# Nanobody replacements against a DUF4468 protein

The target is a DUF4468 domain-containing protein from Chitinophagaceae.

Target sequence: MKHLILLLLPLAIYNEAAAQKKLKMDVIKESGDTIWSTSEQRIYIQAGGPKAVGDYLKTTVLKTKAGYSLGLEIQTGRTNTFTIGRGAAADIELIDGTIVTLQSNSDNASRISRLNYGCYIFAYYRVDAGAFKQLQASPVKMIRIHASIGNMDYQIREKFSEAIQEQLIRISQKE

Starting nanobody, numbered sequentially along the chain: QVQLQESGGGLVQPGGSLRLSCAASGTEFVKTTMGWYRQAPGKERELVASIIASVLEKYAESVEGRFTISRDNVKNTLYLQMNSLKPEDTAMYYCRDFKSDSWGQGTQVTVSS

Modelled complex:
């Protein structure tokens, strides 16, 4: 009875916290493959200037039978295009001082948005078992994205610091 | 609305190769899960290959090792490289975006001696 209660309490606490964010499941009917994804969460916002959009960083997490991936969507007020190549790093500095380095799963190019006079890019980064353990154990302090235009650094405010941790815990409970 | 257009089909001899293209618009291409289907005369449409969320490629057993699905996120184009083609690969080939359930108009592949 005691060890069952211990196993359920941490999961129940995290499930309740994450229950405010809807998970999505997509199924490829012909193969039966499932794709679980979290809602996108904006974890960085910086207001733009006159006639320029601000910067943001949004996160999502995917779970498939191949494992976990972290999706990062980046908007910048620049109009110059850039790329995040396969194997390009994302360095995630945790509040506990650990740095978790992930690599992009694919070659990605930014697109210019005429509506907001900015540029945006999306990339998936693989989250292996070691990275999963570290990312779920500590809130995030800073994210550095390696791109063709150099590094882009995002200091994560305290109110957003647990976003990736919560996304990973919530989605890990799905088969 | 998502729009898909296939190209690259044609007549080819057994053992030959073709590369199909699917140009996509009206969607955030990098986030898509897409696939190639084929339909031979008198048969049901079947999934040939899929690329799941840019992280996982899957193939029908009949084409594994001969066909390769890929994507170009700069050009917003899905590809199917078909090698070692056989007469039984003769079909109309369609690309599909699973999220929107959108289909292209198809491109004919004919493999005959």
């Amino acid at each position: 009875m005691k060890h069952l209660i211990l196993l359920l309490l941490p999961l129940a606490i995290y499930n309740e916290a994450a229950a405010q964010k809807k998970l999505k499941m997509d199924v490829i009917k012909e193969s039966g493959d499932t794709i679980w994804s979290t809602s996108e969460q904006r974890i960085y916002i910086q207001a733009g200037g006159p006639k320029a959009v601000g910067d943001y960083l949004k996160t999502t997490v995917l779970k498939t039978k191949a494992g976990y991936s972290l999706g990062l969507e980046i908007q910048t007020g620049r109009t110059n295009t850039f790329t995040i190549g396969r194997g390009a790093a994302a360095d995630i500095e945790l509040i506990d001082g650990t740095i978790v380095t992930l690599q992009s799963n694919s070659d990605n190019a930014s697109r210019i948005s005429r509506l907001n006079y900015g540029c945006y890019i999306f990339a998936y980064y693989r989250v292996d078992a070691g990275a999963f353990k570290q990312l779920q154990a500590s809130p995030v302090k800073m994210i550095r994205i390696h791109a063709s235009i150099g590094n882009m650094d995002y200091q994560i405010r305290e109110k957003f610091s647990e976003a990736i941790q919560e996304q990973l815990i919530r989605i890990s409970q799905k088969e | 609305q998502v729009q898909l257009q296939e190209s690259g089909g044609g007549l080819v001899q057994p053992g030959g190769s073709l590369r199909l293209s699917c140009a996509a618009s009206g969607t955030e291409f990098v986030k898509t899960t897409m696939g190639w289907y084929r339909q031979a005369p008198g048969k049901e449409r079947e999934l040939v290959a899929s690329i799941i969320a840019s992280v996982l490629e899957k193939y029908a057993e009949s084409v594994e090792g001969r066909f390769t699905i890929s994507r170009d996120n700069v050009k917003n184009t899905l590809y199917l490289q078909m090698n070692s083609l056989k007469p039984e690969d003769t079909a109309m080939y369609y690309c599909r975006d699973f999220k929107s359930d959108s289909w292209g108009q198809g491109t004919q592949v004919t493999v005959s001696s």

All structures and binding outcomes here are computed predictions, not measurements.

## Round 1: S54F

Predicted affinity for the S54F variant falls sharply. In the starting design, S54 of CDR2 rests against target Y124; with phenylalanine there, the binder cannot be placed reliably. A large ring may not fit where the small, polar serine sits. The starting design remains the current lead.

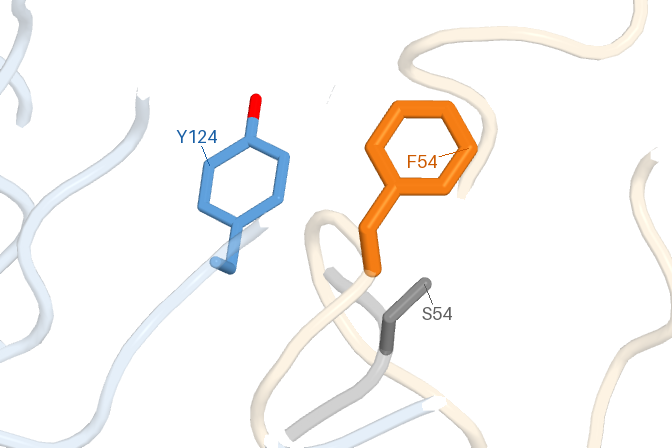
S54F beside target Y124, with the old side chain gray, the new one orange and target residues blue. In every panel, a dashed line is a polar contact in that particular model; a bond that most other predictions lack is treated as absent in the text.

## Round 2: S50R

Computed against the current lead, S50R is strongly negative for binding. Binder S50, in CDR2, only grazes target I28, and the arginine variant has no dependable binding mode. A long, charged side chain probably crowds this hydrophobic spot, and serine stays.

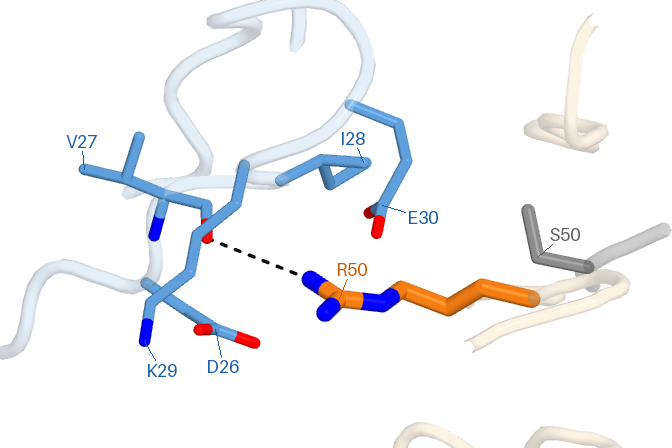
S50R near the target stretch from D26 to E30.

## Round 3: V30T and K31Y

Together, V30T and K31Y leave the binder's modelled hold much looser than the current lead's. Both original CDR1 residues lie against target F122, and K31 also forms salt bridges with target E40 and E73. The variant's placement is uncertain. Losing the positive charge is a plausible cause, but so is bringing a hydroxyl to the aromatic contact. Neither replacement is kept.

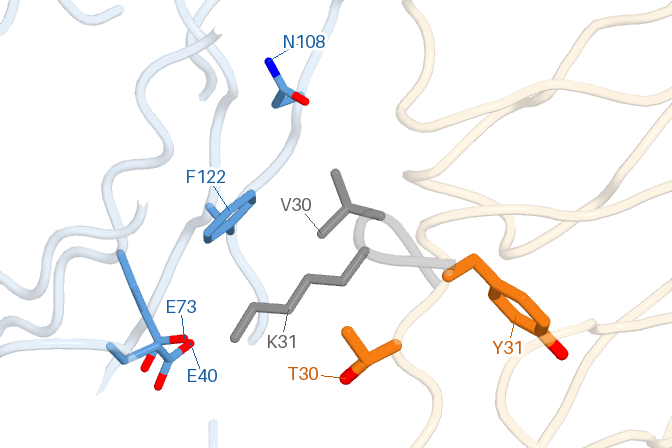
V30T and K31Y laid onto the earlier pose, with target E40, E73, N108 and F122.

## Round 4: S54I and R96Y

Carrying S54I and R96Y, the binder is predicted to bind far worse than the current lead. No convincing complex emerges. Isoleucine adds nonpolar bulk beside target Y124, while tyrosine cannot make the salt bridge that joins R96 of CDR3 to target E30. Either could be responsible, and both are dropped.

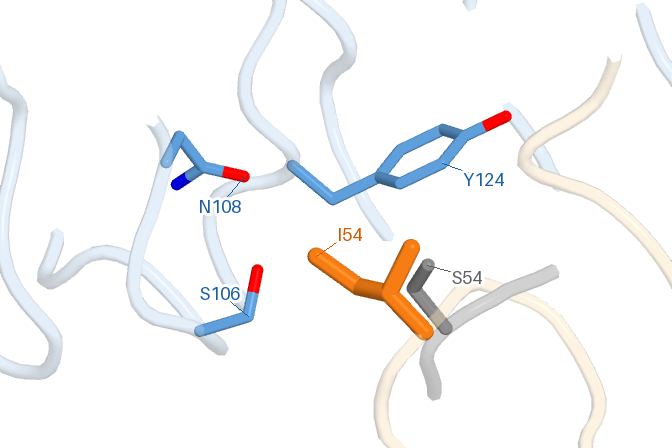
S54I laid onto the earlier pose, with target S106, N108 and Y124.

## Round 5: K31N and A53P

Against the target, the K31N and A53P variant is expected to perform far below the current lead. Its binding mode is unresolved. Asparagine removes the charge that binder K31 offers target E40 and E73. A53 in CDR2 only brushes target L62 and Y124, but proline restricts the backbone and could reshape the loop. These effects cannot be separated, and the pair is set aside.

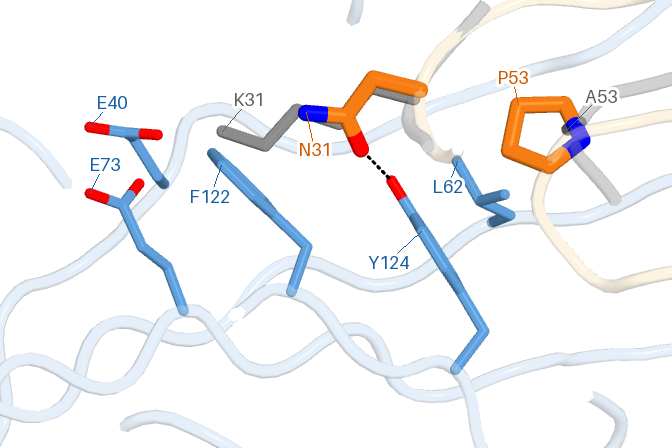
K31N and A53P with target E40, L62, E73, F122 and Y124.

## Round 6: A53F

A53F is likely a setback for predicted binding relative to the current lead. Alanine's faint contact with target L62 and Y124 suggests spare room, yet the phenylalanine variant finds no trustworthy placement. The ring may need more space than is available, and alanine stays.

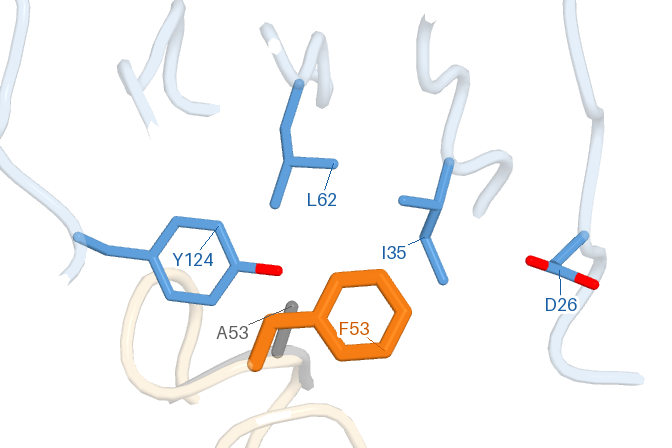
A53F with target D26, I35, L62 and Y124.

## Round 7: L56Y and K58T

Predicted affinity for the L56Y and K58T variant rises above the current lead's. In CDR2, Y56 lies against target K65 and A66, as leucine does before it. Binder K58 has a salt bridge with target D33 but also sits near the like charge of target K65; T58 has neither interaction and just skims D33. Binder I52 also loses its contact with D33.

Relief of repulsion, a broader aromatic surface, or both may outweigh those losses. The pair is carried forward as the current lead.

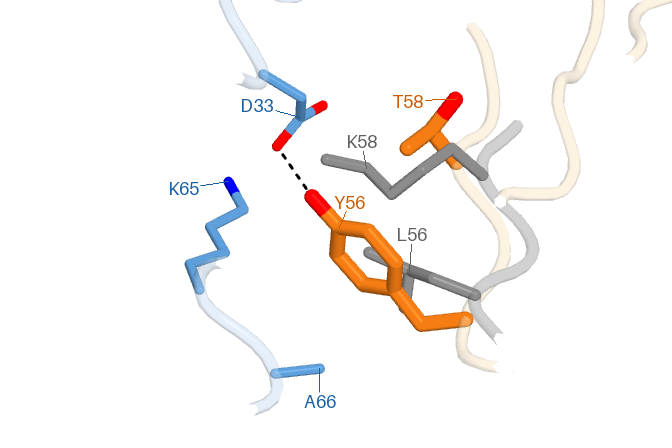
L56Y and K58T with target D33, K65 and A66.

## Round 8: T27V

Computed against the current lead, T27V is essentially flat for binding. T27 of CDR1 hardly reaches target R111, and the similarly sized valine makes no consistent target contact. The hydroxyl seems to contribute little at this edge of the interface. The replacement is not adopted.

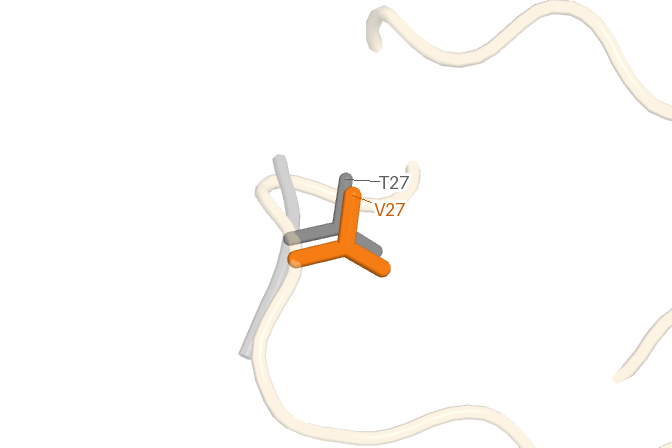
T27V, with no target residue close enough to draw.

## Round 9: A53D

A53D leaves the predicted grip far looser than the current lead's. Binder A53 now rests on target Y124, and aspartate reaches target L62 as well, while binder Y56 gains contact with target D33. More contact need not mean better binding: a carboxylate against leucine and an aromatic ring probably gives up water without finding a charge partner. The variant is discarded.

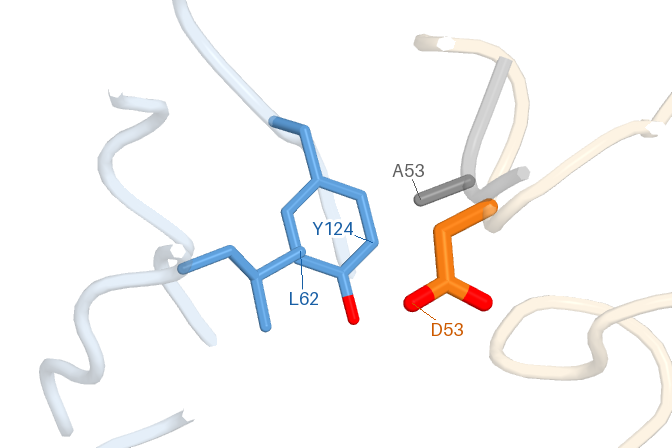
A53D with target L62 and Y124.

## Round 10: F98I

Carrying F98I, the binder is predicted to bind better than the current lead. This CDR3 position contacts target I28 before and after, and binder V55 picks up a contact with target N105. The smaller, branched side chain may nest more comfortably against I28, though the contacts do not settle the reason. F98I joins the current lead.

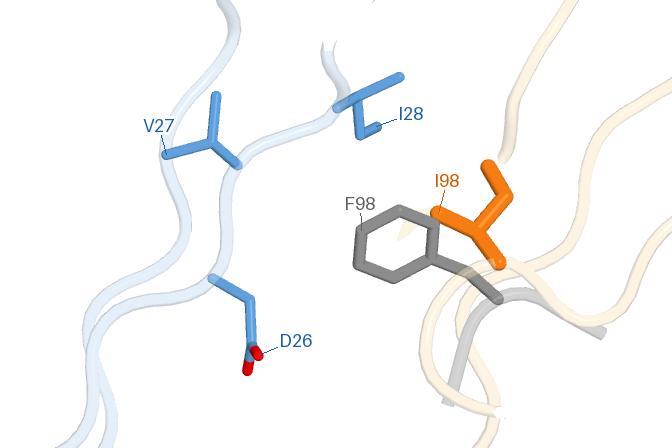
F98I with target D26, V27 and I28.

## Round 11: A53P and Y56N

Against the target, the A53P and Y56N variant is predicted to fare far worse than the current lead. Binder P53 keeps the contact with target Y124. Binder Y56, by now hydrogen bonded to target D33, also covers K65 and A66; asparagine bonds to target T64 instead and retains only A66. Binder I52 loses target I28. Reduced coverage or a distorted loop could explain the decline, and neither replacement is kept.

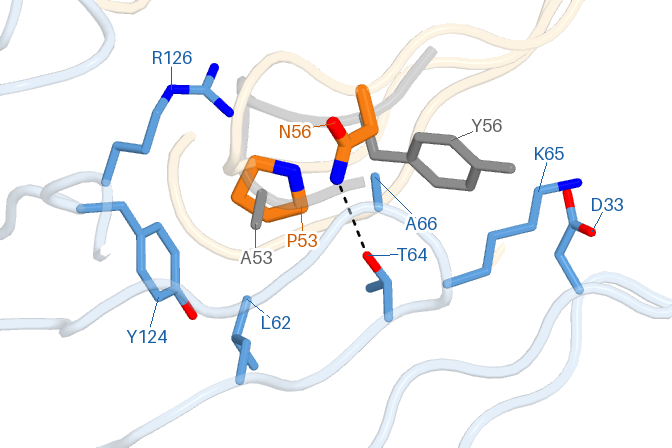
A53P and Y56N with target D33, T64, K65, A66 and Y124.

## Round 12: K31F

K31F is likely a major setback for modelled binding compared with the current lead. The salt bridges to target E40 and E73 vanish, as does the contact with F122, and the new ring only brushes target Y124. Binder Y37 and R96 also lose their hydrogen bond and salt bridge to target E30.

New hydrogen bonds from binder E28 to target Y120 and from binder N73 to target D107 evidently do not compensate. This single replacement points to lysine as an anchor, consistent with rounds 3 and 5. K31 stays.

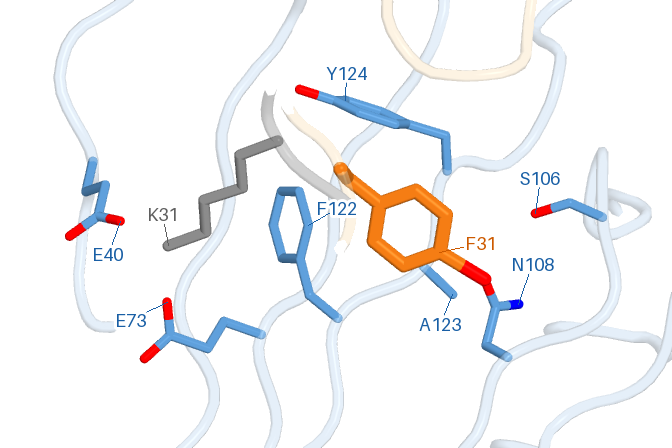
K31F with target E40, E73, F122 and Y124.

## Round 13: A53F

Predicted affinity for A53F, now made on the updated current lead, drops steeply. The ring touches target L62 as well as Y124. Its neighbours rearrange: binder S54 hydrogen bonds to target S106, and binder V55 trades target N105 for L62 and S69. This suggests that the ring fits only by displacing CDR2, and it is again left out.

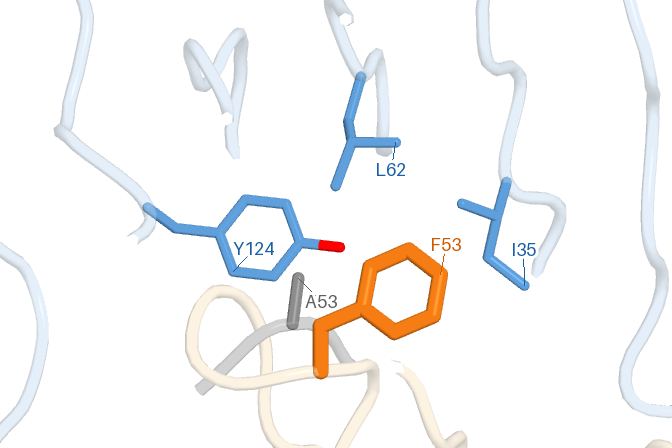
A53F with target I35, L62 and Y124.

## Round 14: K99L

Computed against the current lead, K99L is positive for binding. K99 of CDR3 lies against target D26 and forms a salt bridge with it; leucine keeps only the packing. Elsewhere, binder E28 gains a salt bridge with target R111, and binder V55 leaves target N105. The local contacts do not explain the gain, although a salt bridge can be worth little if it is exposed to water. K99L is carried forward.

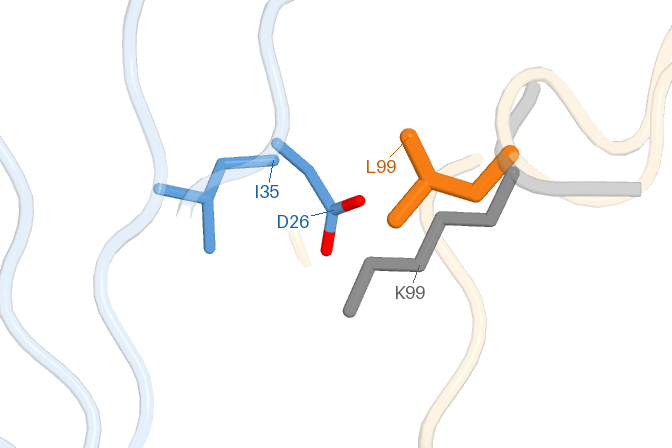
K99L with target D26 and I35.

## Round 15: E28D

E28D leaves the binder's predicted hold looser than the current lead's. E28 of CDR1 pairs with target R111 despite lying near the like charge of target E73. Aspartate, one methylene shorter, has no lasting target contact. With the charge unchanged, lost reach is the probable cause, and glutamate stays.

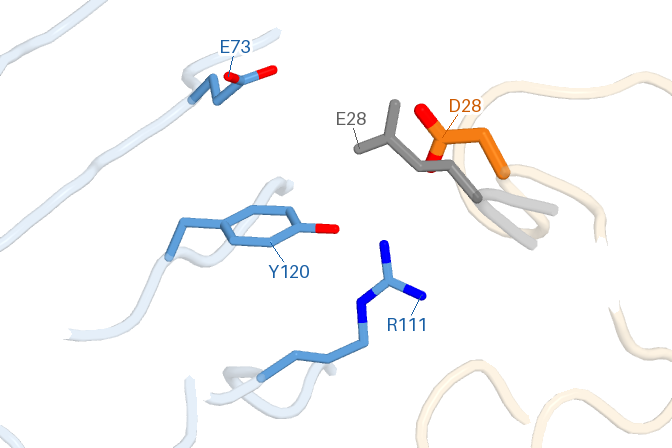
E28D with target E73, R111 and Y120.

## Round 16: A53V and S54T

Carrying A53V and S54T, the binder is expected to bind better than the current lead. V53 adds target L62 to alanine's contact with Y124. Where binder S54 simply touches target N105, T54 hydrogen bonds to it and leans on target S106. Binder Y56 regains its hydrogen bond to target D33.

The variant gives up the salt bridge to target R111, along with contacts from binder T33 to target I35 and binder I52 to target T64. Modest enlargement seems to suit this part of CDR2, though neither replacement can be credited alone. Both enter the current lead.

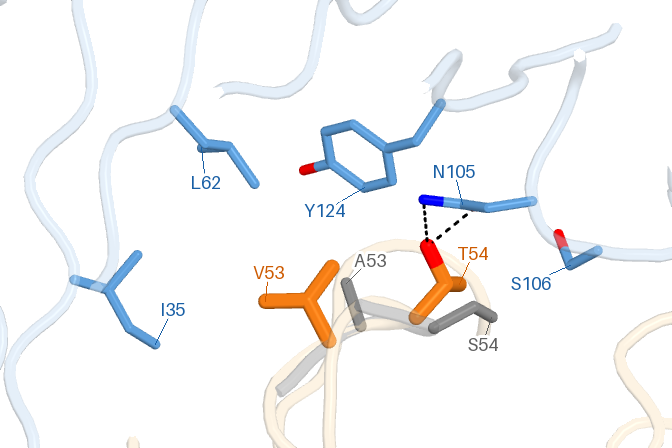
A53V and S54T with target I35, L62, N105, S106 and Y124.

## Round 17: Y56K

Against the target, the Y56K variant is predicted to perform far worse than the current lead. Tyrosine spans target D33, T64, K65 and A66 and hydrogen bonds to D33. Lysine forms a salt bridge with D33 but otherwise retains only A66, while binder I52 regains contact with D33. The charge pair apparently cannot replace the ring's broad coverage, and Y56 stays.

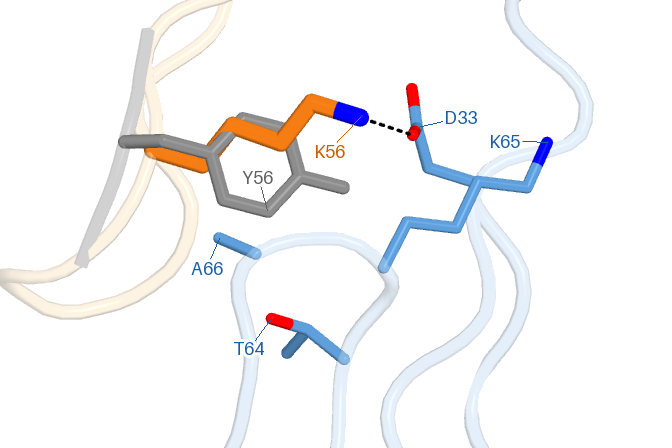
Y56K with target D33, T64, K65 and A66.

## Final design

The best design is the round 16 variant, carrying A53V, S54T, L56Y, K58T, F98I and K99L. It is predicted to bind far better than the starting nanobody, and its interface is modelled with confidence.

Final sequence: QVQLQESGGGLVQPGGSLRLSCAASGTEFVKTTMGWYRQAPGKERELVASIIVTVYETYAESVEGRFTISRDNVKNTLYLQMNSLKPEDTAMYYCRDILSDSWGQGTQVTVSS

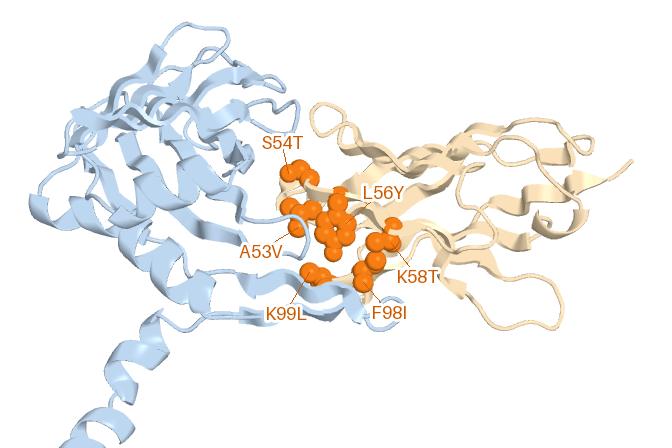
The final complex, with the target pale blue, the binder pale orange and side chains that differ from the start as orange spheres.

## What this target wants from a binder

The predictions favor lysine at binder position 31, bridging target E40 and E73 and joining binder V30 against target F122. The favored models also surround target E30 with binder R96 and framework residues Y37 and L47, although no round isolates their contributions. Target I28 is covered by binder T33, I52 and I98. In CDR3, aliphatic side chains are preferred: isoleucine over phenylalanine at 98, and leucine over lysine at 99.

In CDR2, the predictions favor a compact hydrophobic residue at 53 against target L62 and Y124, together with a small hydroxyl-bearing residue at 54 for target N105. They also favor tyrosine at 56, spread across target D33 and the T64 to A66 loop, alongside neutral threonine at 58.

On the binder, the predictions argue against removing the charge at 31, shortening E28, or placing arginine at 50, aspartate at 53, phenylalanine at 53 or 54, or lysine at 56. Proline at 53, isoleucine at 54 and asparagine at 56 are also suspect, though seen only in pairs. Salt bridges to target D26 and D33 appear dispensable, and are not worth gaining at the expense of close packing.